Interviewer: The target is a DNA-binding protein from Mycobacterium sp.

Target sequence: MQKALAPEISTWPEENPQLIGSKCASCSAVVFPRQDRCPHCSAGGMSEVKLPRKGTLVAWTTQGFAPGAPYIGPAGKDFVPFGVGLVQLDDVVRVEARLTESDPEKLKWGMDVELTMIPFATDAEGNEIITFAFQPA

Starting minibinder: GRIYRFRVPAPYPGHLFVEPSEARVGDEVPASALDPNGRPIQLRVKLEDPLEAGPILLQVVRRRPLPDDDTVEVEAEAIAER

In silico complex, binder last:
């Protein structure tokens, strides 16, 4: 059985999942994840919006060793380095996300990326834990 | 990249996205982050060093637990956009 790591942040398991953010009625800022007050102008008029699936890679790094607690993914000899990137979703918002590509020779500023949902871990009951990431488009 | 110090609540993120503002050392500012498993979180972090302009992605490169178990001091490296 598949479970979302964070079911509140996307429309998954709907087809063509989208991340869910907030848009401020006062200043039009868009943010991710959802929140009740605008971090730019402090107003409380935030509405839910579905975010674009495609964007461009603005910055990235690689996690070369297993993170500390509460990390539940592969560790020790089973650890696989993974990418973390800052992705500009169209002209709407920047989001921080895991990348499916971690090879620095394949990652470059401005490359096209798109949202994907990937298995990340298996829990004690055998469920696949699904998280969001961006993959080269 | 430049290293900045923050005080962050525990559990702490491995990477931070911070939008700098007119905040000063000692101010709490909003940050977005991924926890170690990739779950997005919003938190408030306390600046120990002044931020420069522009939103930045930061990679935590060092952490030091404080005697207060609810807070960790982190050093995070700014990743240049270009």
């Amino acid at each position: 059985m598949q479970k979302a790591l964070a079911p509140e942040i996307s429309t998954w398991p709907e087809e063509n999942p989208q991340l869910i953010g907030s848009k401020c009625a006062s200043c039009s800022a868009v943010v991710f994840p959802r929140q009740d007050r605008c971090p730019h102008c402090s107003a409380g008029g935030m509405s839910e919006v579905k975010l674009p699936r495609k964007g461009t890679l603005v910055a990235w790094t690689t996690q070369g060793f297993a993170p500390g607690a509460p990390y539940i993914g592969p560790a020790g000899k089973d650890f696989v380095p993974f990418g973390v990137g800052l992705v500009q979703l169209d002209d709407v918002v920047r989001v921080e996300a895991r990348l499916t590509e971690s090879d620095p020779e394949k990652l470059k500023w401005g490359m096209d990326v798109e949202l994907t949902m990937i298995p990340f871990a298996t829990d004690a009951e055998g469920n696949e834990i699904i998280t969001f990431a961006f993959q080269p488009a | 990249g430049r290293i900045y110090r923050f005080r962050v609540p525990a559990p702490y993120p491995g990477h931070l996205f911070v939008e700098p503002s007119e905040a000063r050392v000692g101010d709490e500012v909003p940050a977005s982050a991924l926890d170690p498993n990739g779950r997005p979180i919003q938190l408030r972090v306390k600046l120990e060093d002044p931020l420069e302009a522009g939103p930045i992605l930061l990679q935590v490169v060092r952490r030091r637990p404080l005697p207060d178990d609810d807070t960790v001091e982190v050093e995070a490296e700014a990743i240049a956009e270009r």

Designer: All structures and binding changes here are a computational model's predictions, not measurements.

Interviewer: The first trial puts N37M, P40V, R63A and A80V into the binder. What happens?

Designer: It is predicted to bind worse, with no reliable placement on the target. In the starting design, the baseline, loop residue Asn37 hydrogen-bonds to the backbone of target Pro70 and Ile72, which methionine's side chain cannot do. Binder Pro40 nestles against target Ile9, Phe32, Pro33 and Phe132. Disturbing either could be costly.

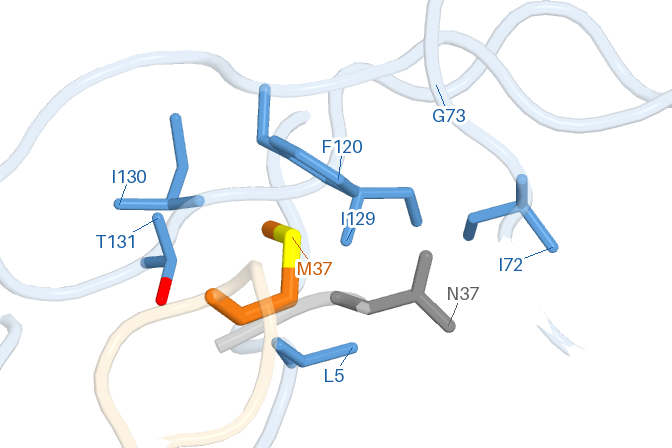
N37M overlaid on the earlier pose near target Leu5, Ile72 and Phe120, with the old side chain gray, the new orange and target residues blue. Throughout, dashed lines are the polar contacts of just the one model drawn; some don't hold up in repeat predictions, and the text doesn't count them.

Interviewer: What about H15Q, R39P, L57F and E81I?

Designer: Predicted binding is weaker, and the pose is uncertain. The mutations remove salt bridges from binder Arg39 to target Glu8 and from binder Glu81 to target Arg94. Proline also lacks a backbone NH and may distort strand 4.

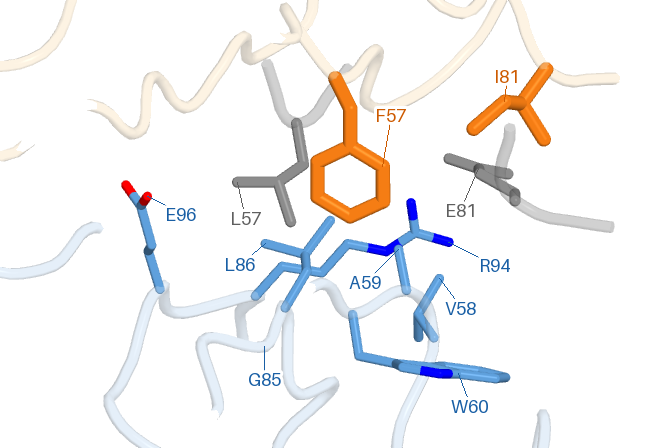
L57F and E81I overlaid on the earlier pose, near target Ala59, Leu86 and Arg94.

Interviewer: And F17V with Q42V?

Designer: That is superior by the score and becomes the baseline. On strand 2, Val17 keeps target Leu86 and touches Glu96 instead of Arg94. On strand 4, Val42 trades a hydrogen bond to target Gln35 for nonpolar contact, still touching Pro33. That patch may suit a compact hydrophobic residue, though neither mutation is tested alone.

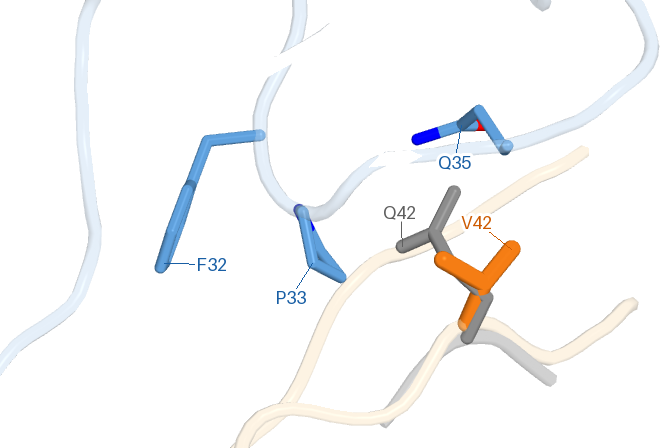
Q42V beside target Phe32, Pro33 and Gln35.

Interviewer: How do H15N, L16V, N37V and L57D fare?

Designer: The variant is predicted to bind far worse, and its position is unresolved. Binder Leu57, on strand 5, lies against target Ala59, Trp60, Gly85 and Leu86, with Glu96 alongside. Aspartate would bring negative charge to a largely nonpolar patch beside another acid. Valine also lacks Asn37's hydrogen-bonding amide.

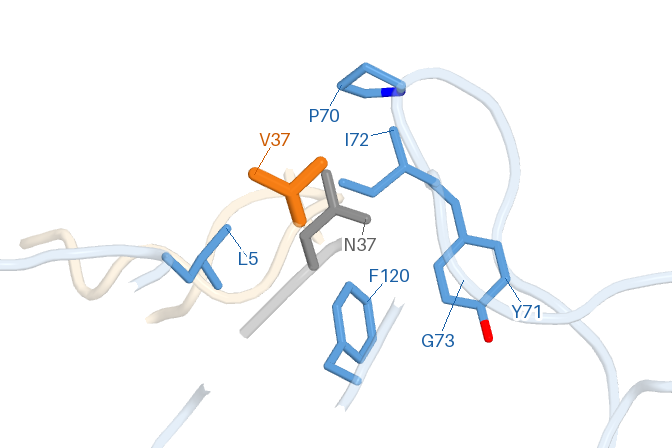
N37V overlaid on the earlier pose, near target Pro70, Tyr71 and Ile72.

Interviewer: What comes of R39W and E81M?

Designer: They are inferior by the score, with no dependable pose. Neither replacement can form the original salt bridges. Binder Arg39 also hydrogen-bonds to the backbone of target Leu5, and a bulky indole may be a poor substitute for its flexible, charged side chain.

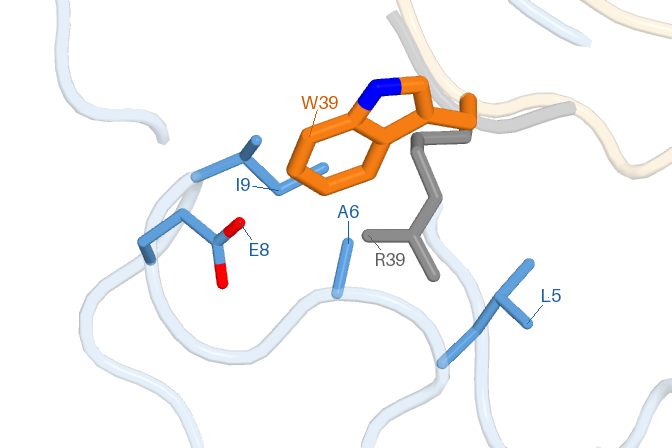
R39W near target Leu5, Ala6 and Glu8.

Interviewer: Suppose the binder takes V17F and L57F.

Designer: Predicted binding is about the same, so the baseline stays. Phe17 regains target Arg94 but leaves Glu96, while Phe57 retains most of leucine's neighbours and loses Trp60. Both rings seem to fit, with no net gain.

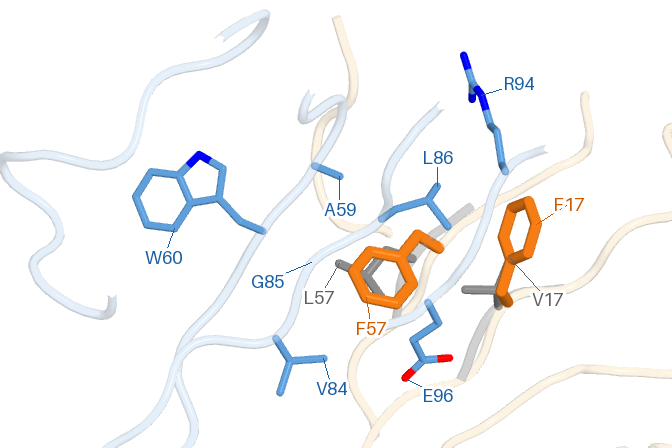
L57F and V17F near target Ala59, Leu86, Arg94 and Glu96.

Interviewer: What does the set H15F, L57F, A80E and E81L do?

Designer: It is predicted to bind better, and all four carry forward. On strand 2, Phe15 reaches target Thr61 as well as Val84. Loop residue Leu81 gives up the Arg94 salt bridge and joins Phe57 against target Ala59 and Leu86, while Glu80 only grazes the surface. Broader hydrophobic cover of these target strands may explain the gain, and that salt bridge appears dispensable.

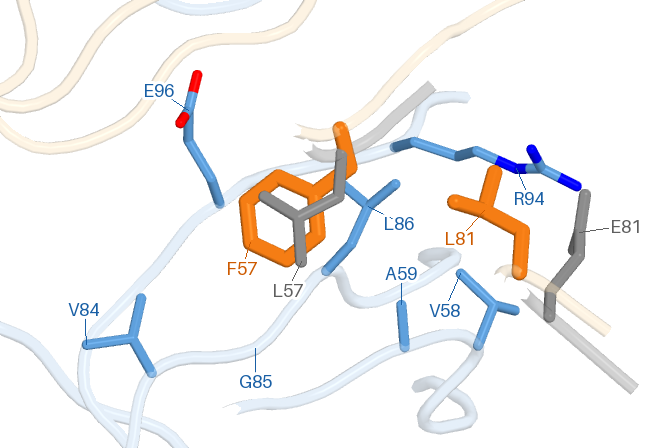
L57F and E81L near target Ala59, Leu86 and Arg94.

Interviewer: How about F15Y and S32Y?

Designer: The pair is inferior by the score. Tyr15 hydrogen-bonds to target Gln63 but loses Thr61. On strand 3, Tyr32 exchanges serine's bond to the backbone of target Phe32 for one to Gln35, and leans against Val31 and Phe32. The new bonds may not repay the cost of burying these polar groups.

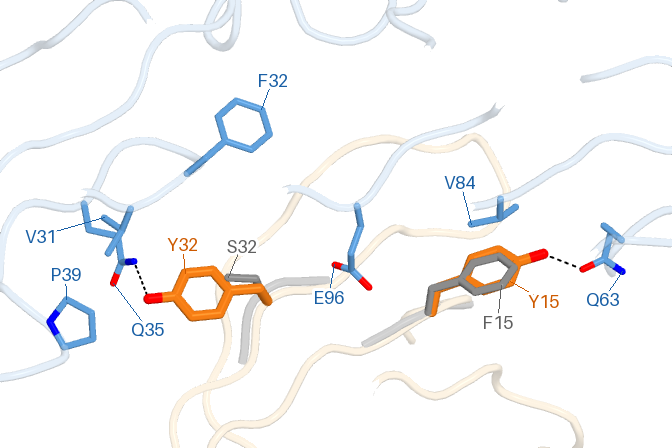
F15Y and S32Y near target Phe32, Gln35, Gln63 and Val84.

Interviewer: Where do V17I and E80L leave things?

Designer: Predicted binding is much weaker. Ile17 actually adds contact with target Leu86 and a backbone hydrogen bond to Glu96. Leu80 remains peripheral, but nearby binder Arg82 loses its backbone bond to target Val58. A disturbed binder tail might contribute, although the contacts hardly explain so large a drop.

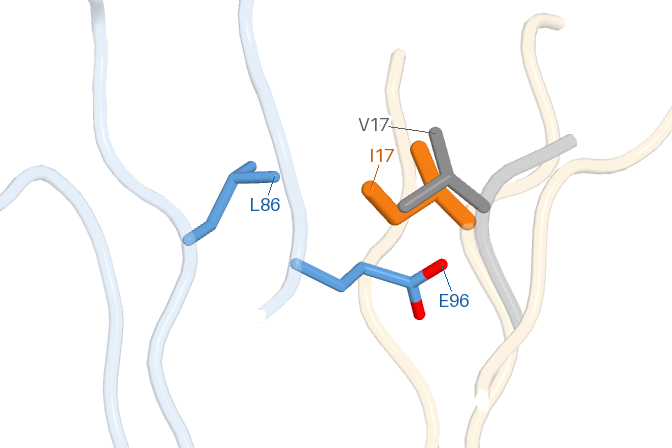
V17I beside target Leu86 and Glu96.

Interviewer: And F57L with E80S?

Designer: This variant is predicted to bind worse. Leu57 touches target Glu96 but loses Leu86, and Ser80 makes little contact. Backbone bonds from binder Ala33 to target Glu96 and from binder Arg82 to target Val58 disappear. The latter goes with both replacements of Glu80, hinting that glutamate helps position the tail.

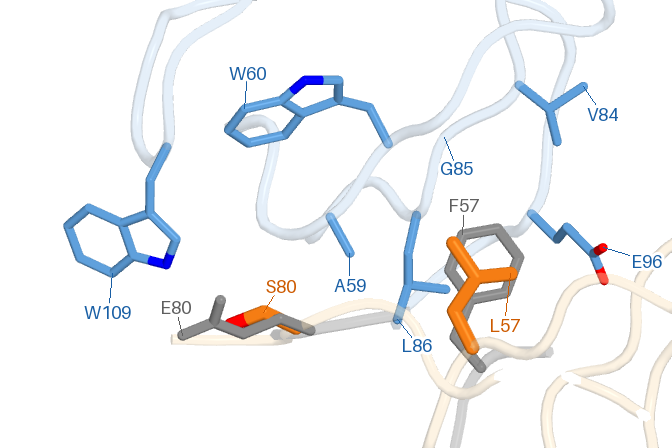
F57L and E80S near target Ala59, Leu86, Glu96 and Trp109.

Interviewer: What follows from G14L and V17F?

Designer: Predicted binding is much stronger, making this the baseline. Gly14 had no persistent contact, whereas Leu14 extends from strand 2 to target Gln63 and Pro67. Phe17 spans target Leu86, Arg94 and Glu96. Elsewhere, binder Tyr12 gains a hydrogen bond to the backbone of target Gly68, and binder Glu19 one to target His40. Since V17F appeared in a neutral pair earlier, I suspect Leu14 matters, but the surroundings differ.

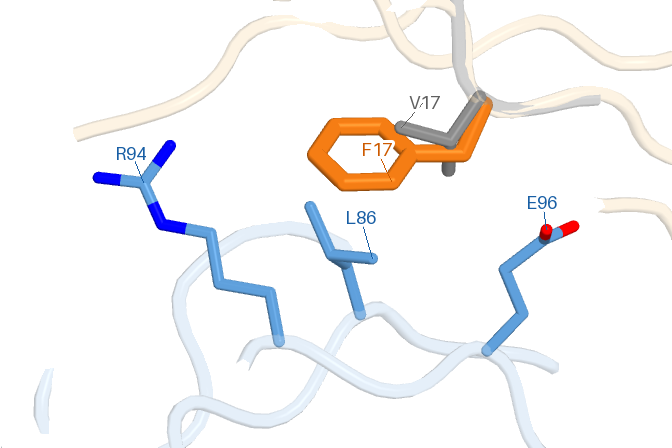
V17F beside target Leu86, Arg94 and Glu96.

Interviewer: What is the result for G38D and R39L?

Designer: They are far inferior by the score, and the model cannot settle on a pose. Leucine forfeits Arg39's salt bridge, while aspartate adds bulk and charge where binder Gly38 skims target Leu5 and Phe132. Every variant replacing Arg39 has lost a dependable pose, though each carried other mutations.

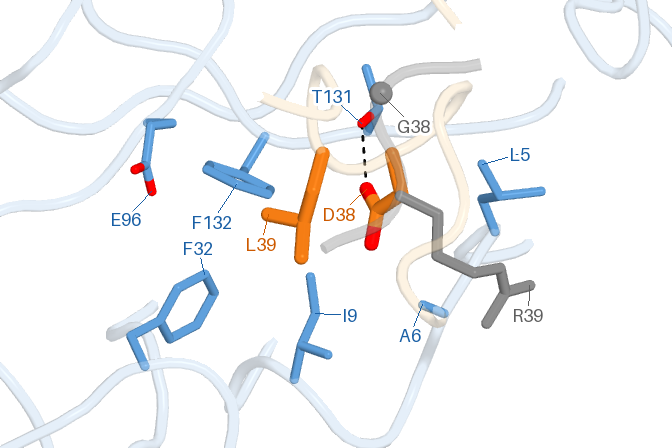
R39L and G38D near target Leu5, Ala6 and Phe132.

Interviewer: How does the binder respond to P11S and L34K?

Designer: It is predicted to bind much worse. Ser11 loses proline's loop contact with target Pro70, and binder Tyr12 loses its bond to Gly68. On strand 3, Lys34 forms a salt bridge with target Glu96 but abandons Ala97. Partly burying a charge where leucine sat may cost more than the bridge returns.

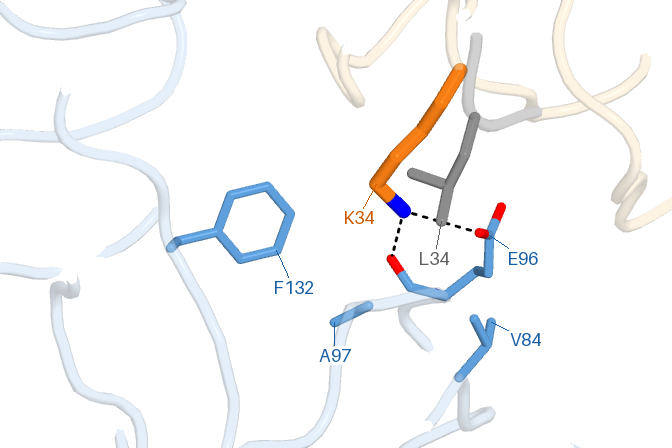
L34K near target Glu96, Ala97 and Phe132.

Interviewer: Take P30L, N37Q, Q59H and R82Q together.

Designer: Predicted binding is far weaker. Leu30, Gln37 and Gln82 all preserve their predecessors' contacts. On strand 5, however, His59 keeps the hydrogen bond to target Gln63 while losing those to Thr61 and the Thr62 backbone. Its rigid ring may be unable to reproduce glutamine's bonding geometry.

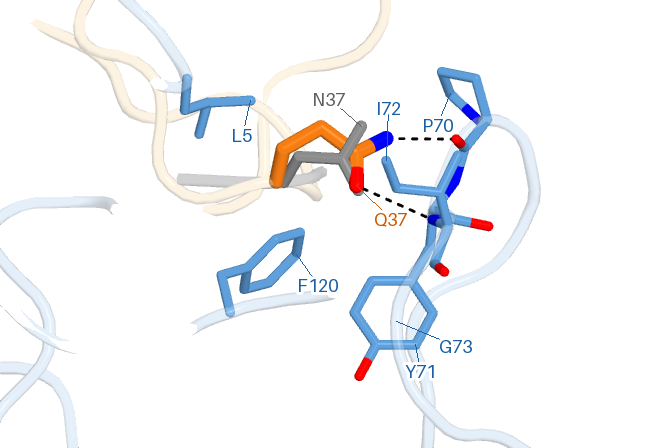
N37Q near target Pro70, Tyr71, Ile72 and Phe120.

Interviewer: What about L14I and F57M?

Designer: By the score, they are inferior. Ile14 keeps target Pro67 but loses Gln63, and Met57 keeps Gly85 and Leu86 but loses Ala59 and Glu96. Both remain hydrophobic, so shape probably matters: isoleucine branches closer to the backbone, and methionine lacks a broad, flat face.

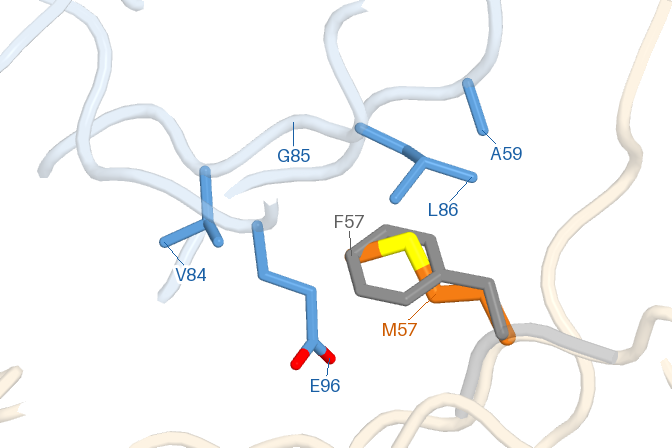
F57M near target Ala59, Gly85, Leu86 and Glu96.

Interviewer: And F15L, S32V, N37Q and I79G?

Designer: That combination is predicted to bind far worse. Leu15 and Gly79 both lose contact with target Thr61, and Val32 cannot make the hydrogen bond that serine now forms with target Glu96. Gln37 again retains asparagine's bonds, so the other losses offer a readier explanation, without clearing it.

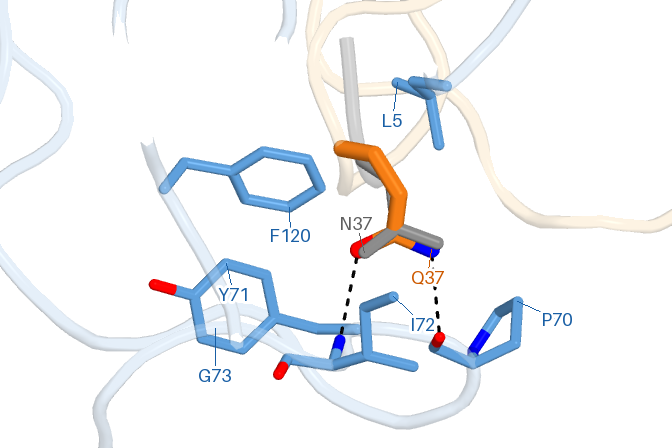
N37Q among target Leu5, Pro70, Ile72 and Phe120.

Interviewer: How do Y12P and F15H compare with the baseline?

Designer: Predicted binding is weaker. Pro12 loses tyrosine's bond to target Gly68, and neighbouring binder Pro11 comes away from target Pro70. His15 still touches target Thr61 and Val84, although its more polar ring may suit them less well.

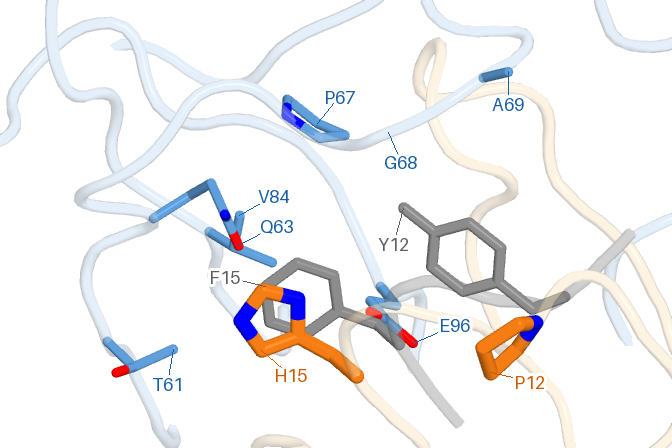
F15H and Y12P near target Thr61, Gly68 and Val84.

Interviewer: What if F15H comes with F57L?

Designer: The result is far inferior by the score. His15 keeps the same partners, but Leu57 merely brushes target Ala59 and Trp60, losing the Phe57 contacts with Gly85, Leu86 and Glu96. Binder Tyr12 and Glu19 also lose their hydrogen bonds. The two phenylalanines may steady the wider interface together.

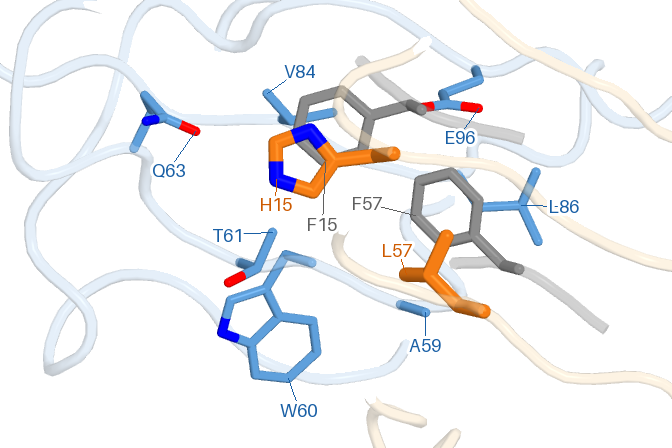
F57L and F15H near target Ala59, Thr61, Val84 and Leu86.

Interviewer: What happens with L14F and R63L?

Designer: The variant is predicted to bind much worse. Phe14 retains target Gln63 and Pro67, while binder Leu63 loses arginine's faint contact with target Gly68 and Ala69. Binder Pro11, Tyr12 and Glu19 lose their interactions too. The larger ring may displace the neighbouring loop, but R63L could also contribute.

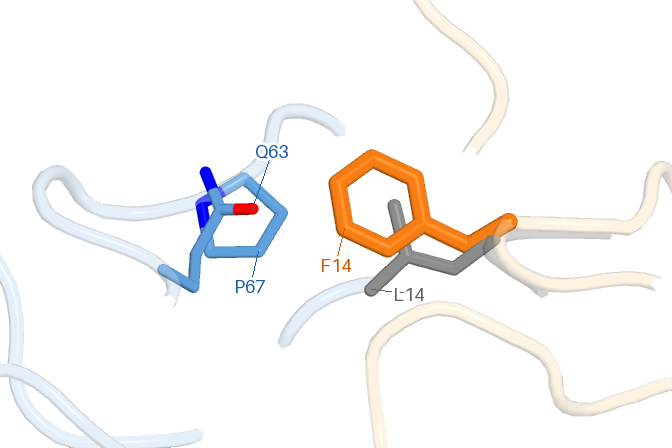
L14F beside target Gln63 and Pro67.

Interviewer: Which design is best overall?

Designer: The baseline reached with G14L and V17F. It has a confident modelled interface and is predicted to bind far better than the start. It carries G14L, H15F, Q42V, L57F, A80E and E81L, with the original Phe17 restored.

Final sequence: GRIYRFRVPAPYPLFLFVEPSEARVGDEVPASALDPNGRPIVLRVKLEDPLEAGPIFLQVVRRRPLPDDDTVEVEAEAIELR

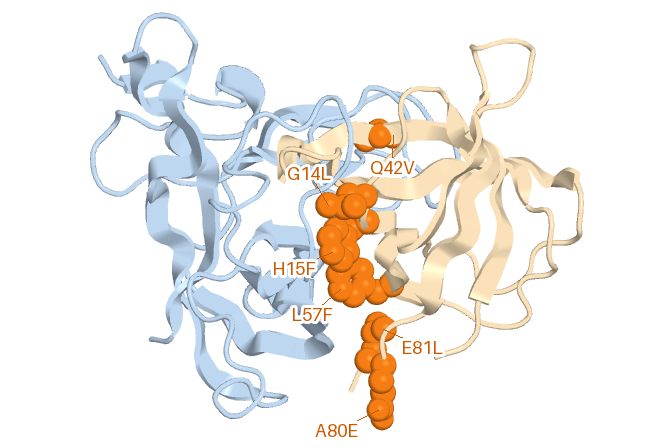
The whole final complex, with the target pale blue, the binder pale orange and side chains that differ from the start as orange spheres.

Interviewer: What does this target want from a binder?

Designer: The predictions favor hydrophobic cover over its strands: binder Phe15 against target Thr61 and Val84, Phe17, Phe57 and Leu81 around target Leu86, and Leu34 beside target Ala97. Binder Leu14 suits target Gln63 and Pro67, while binder Pro40 and Val42 meet target Pro33.

They also favor specific polar partners: binder Arg39 for target Glu8, Asn37 for the backbone of target Pro70 and Ile72, Tyr12 for target Gly68, Ser32 for target Glu96, and Gln59 for target Thr61 and Gln63. Binder Glu80 may support the tail.

The predictions argue against charge at binder positions 34 and 57, replacing Arg39, reshaping Leu14, or exchanging Phe15 and Phe57 for smaller or more polar residues. Because mutations always came in groups, each individual preference remains an inference.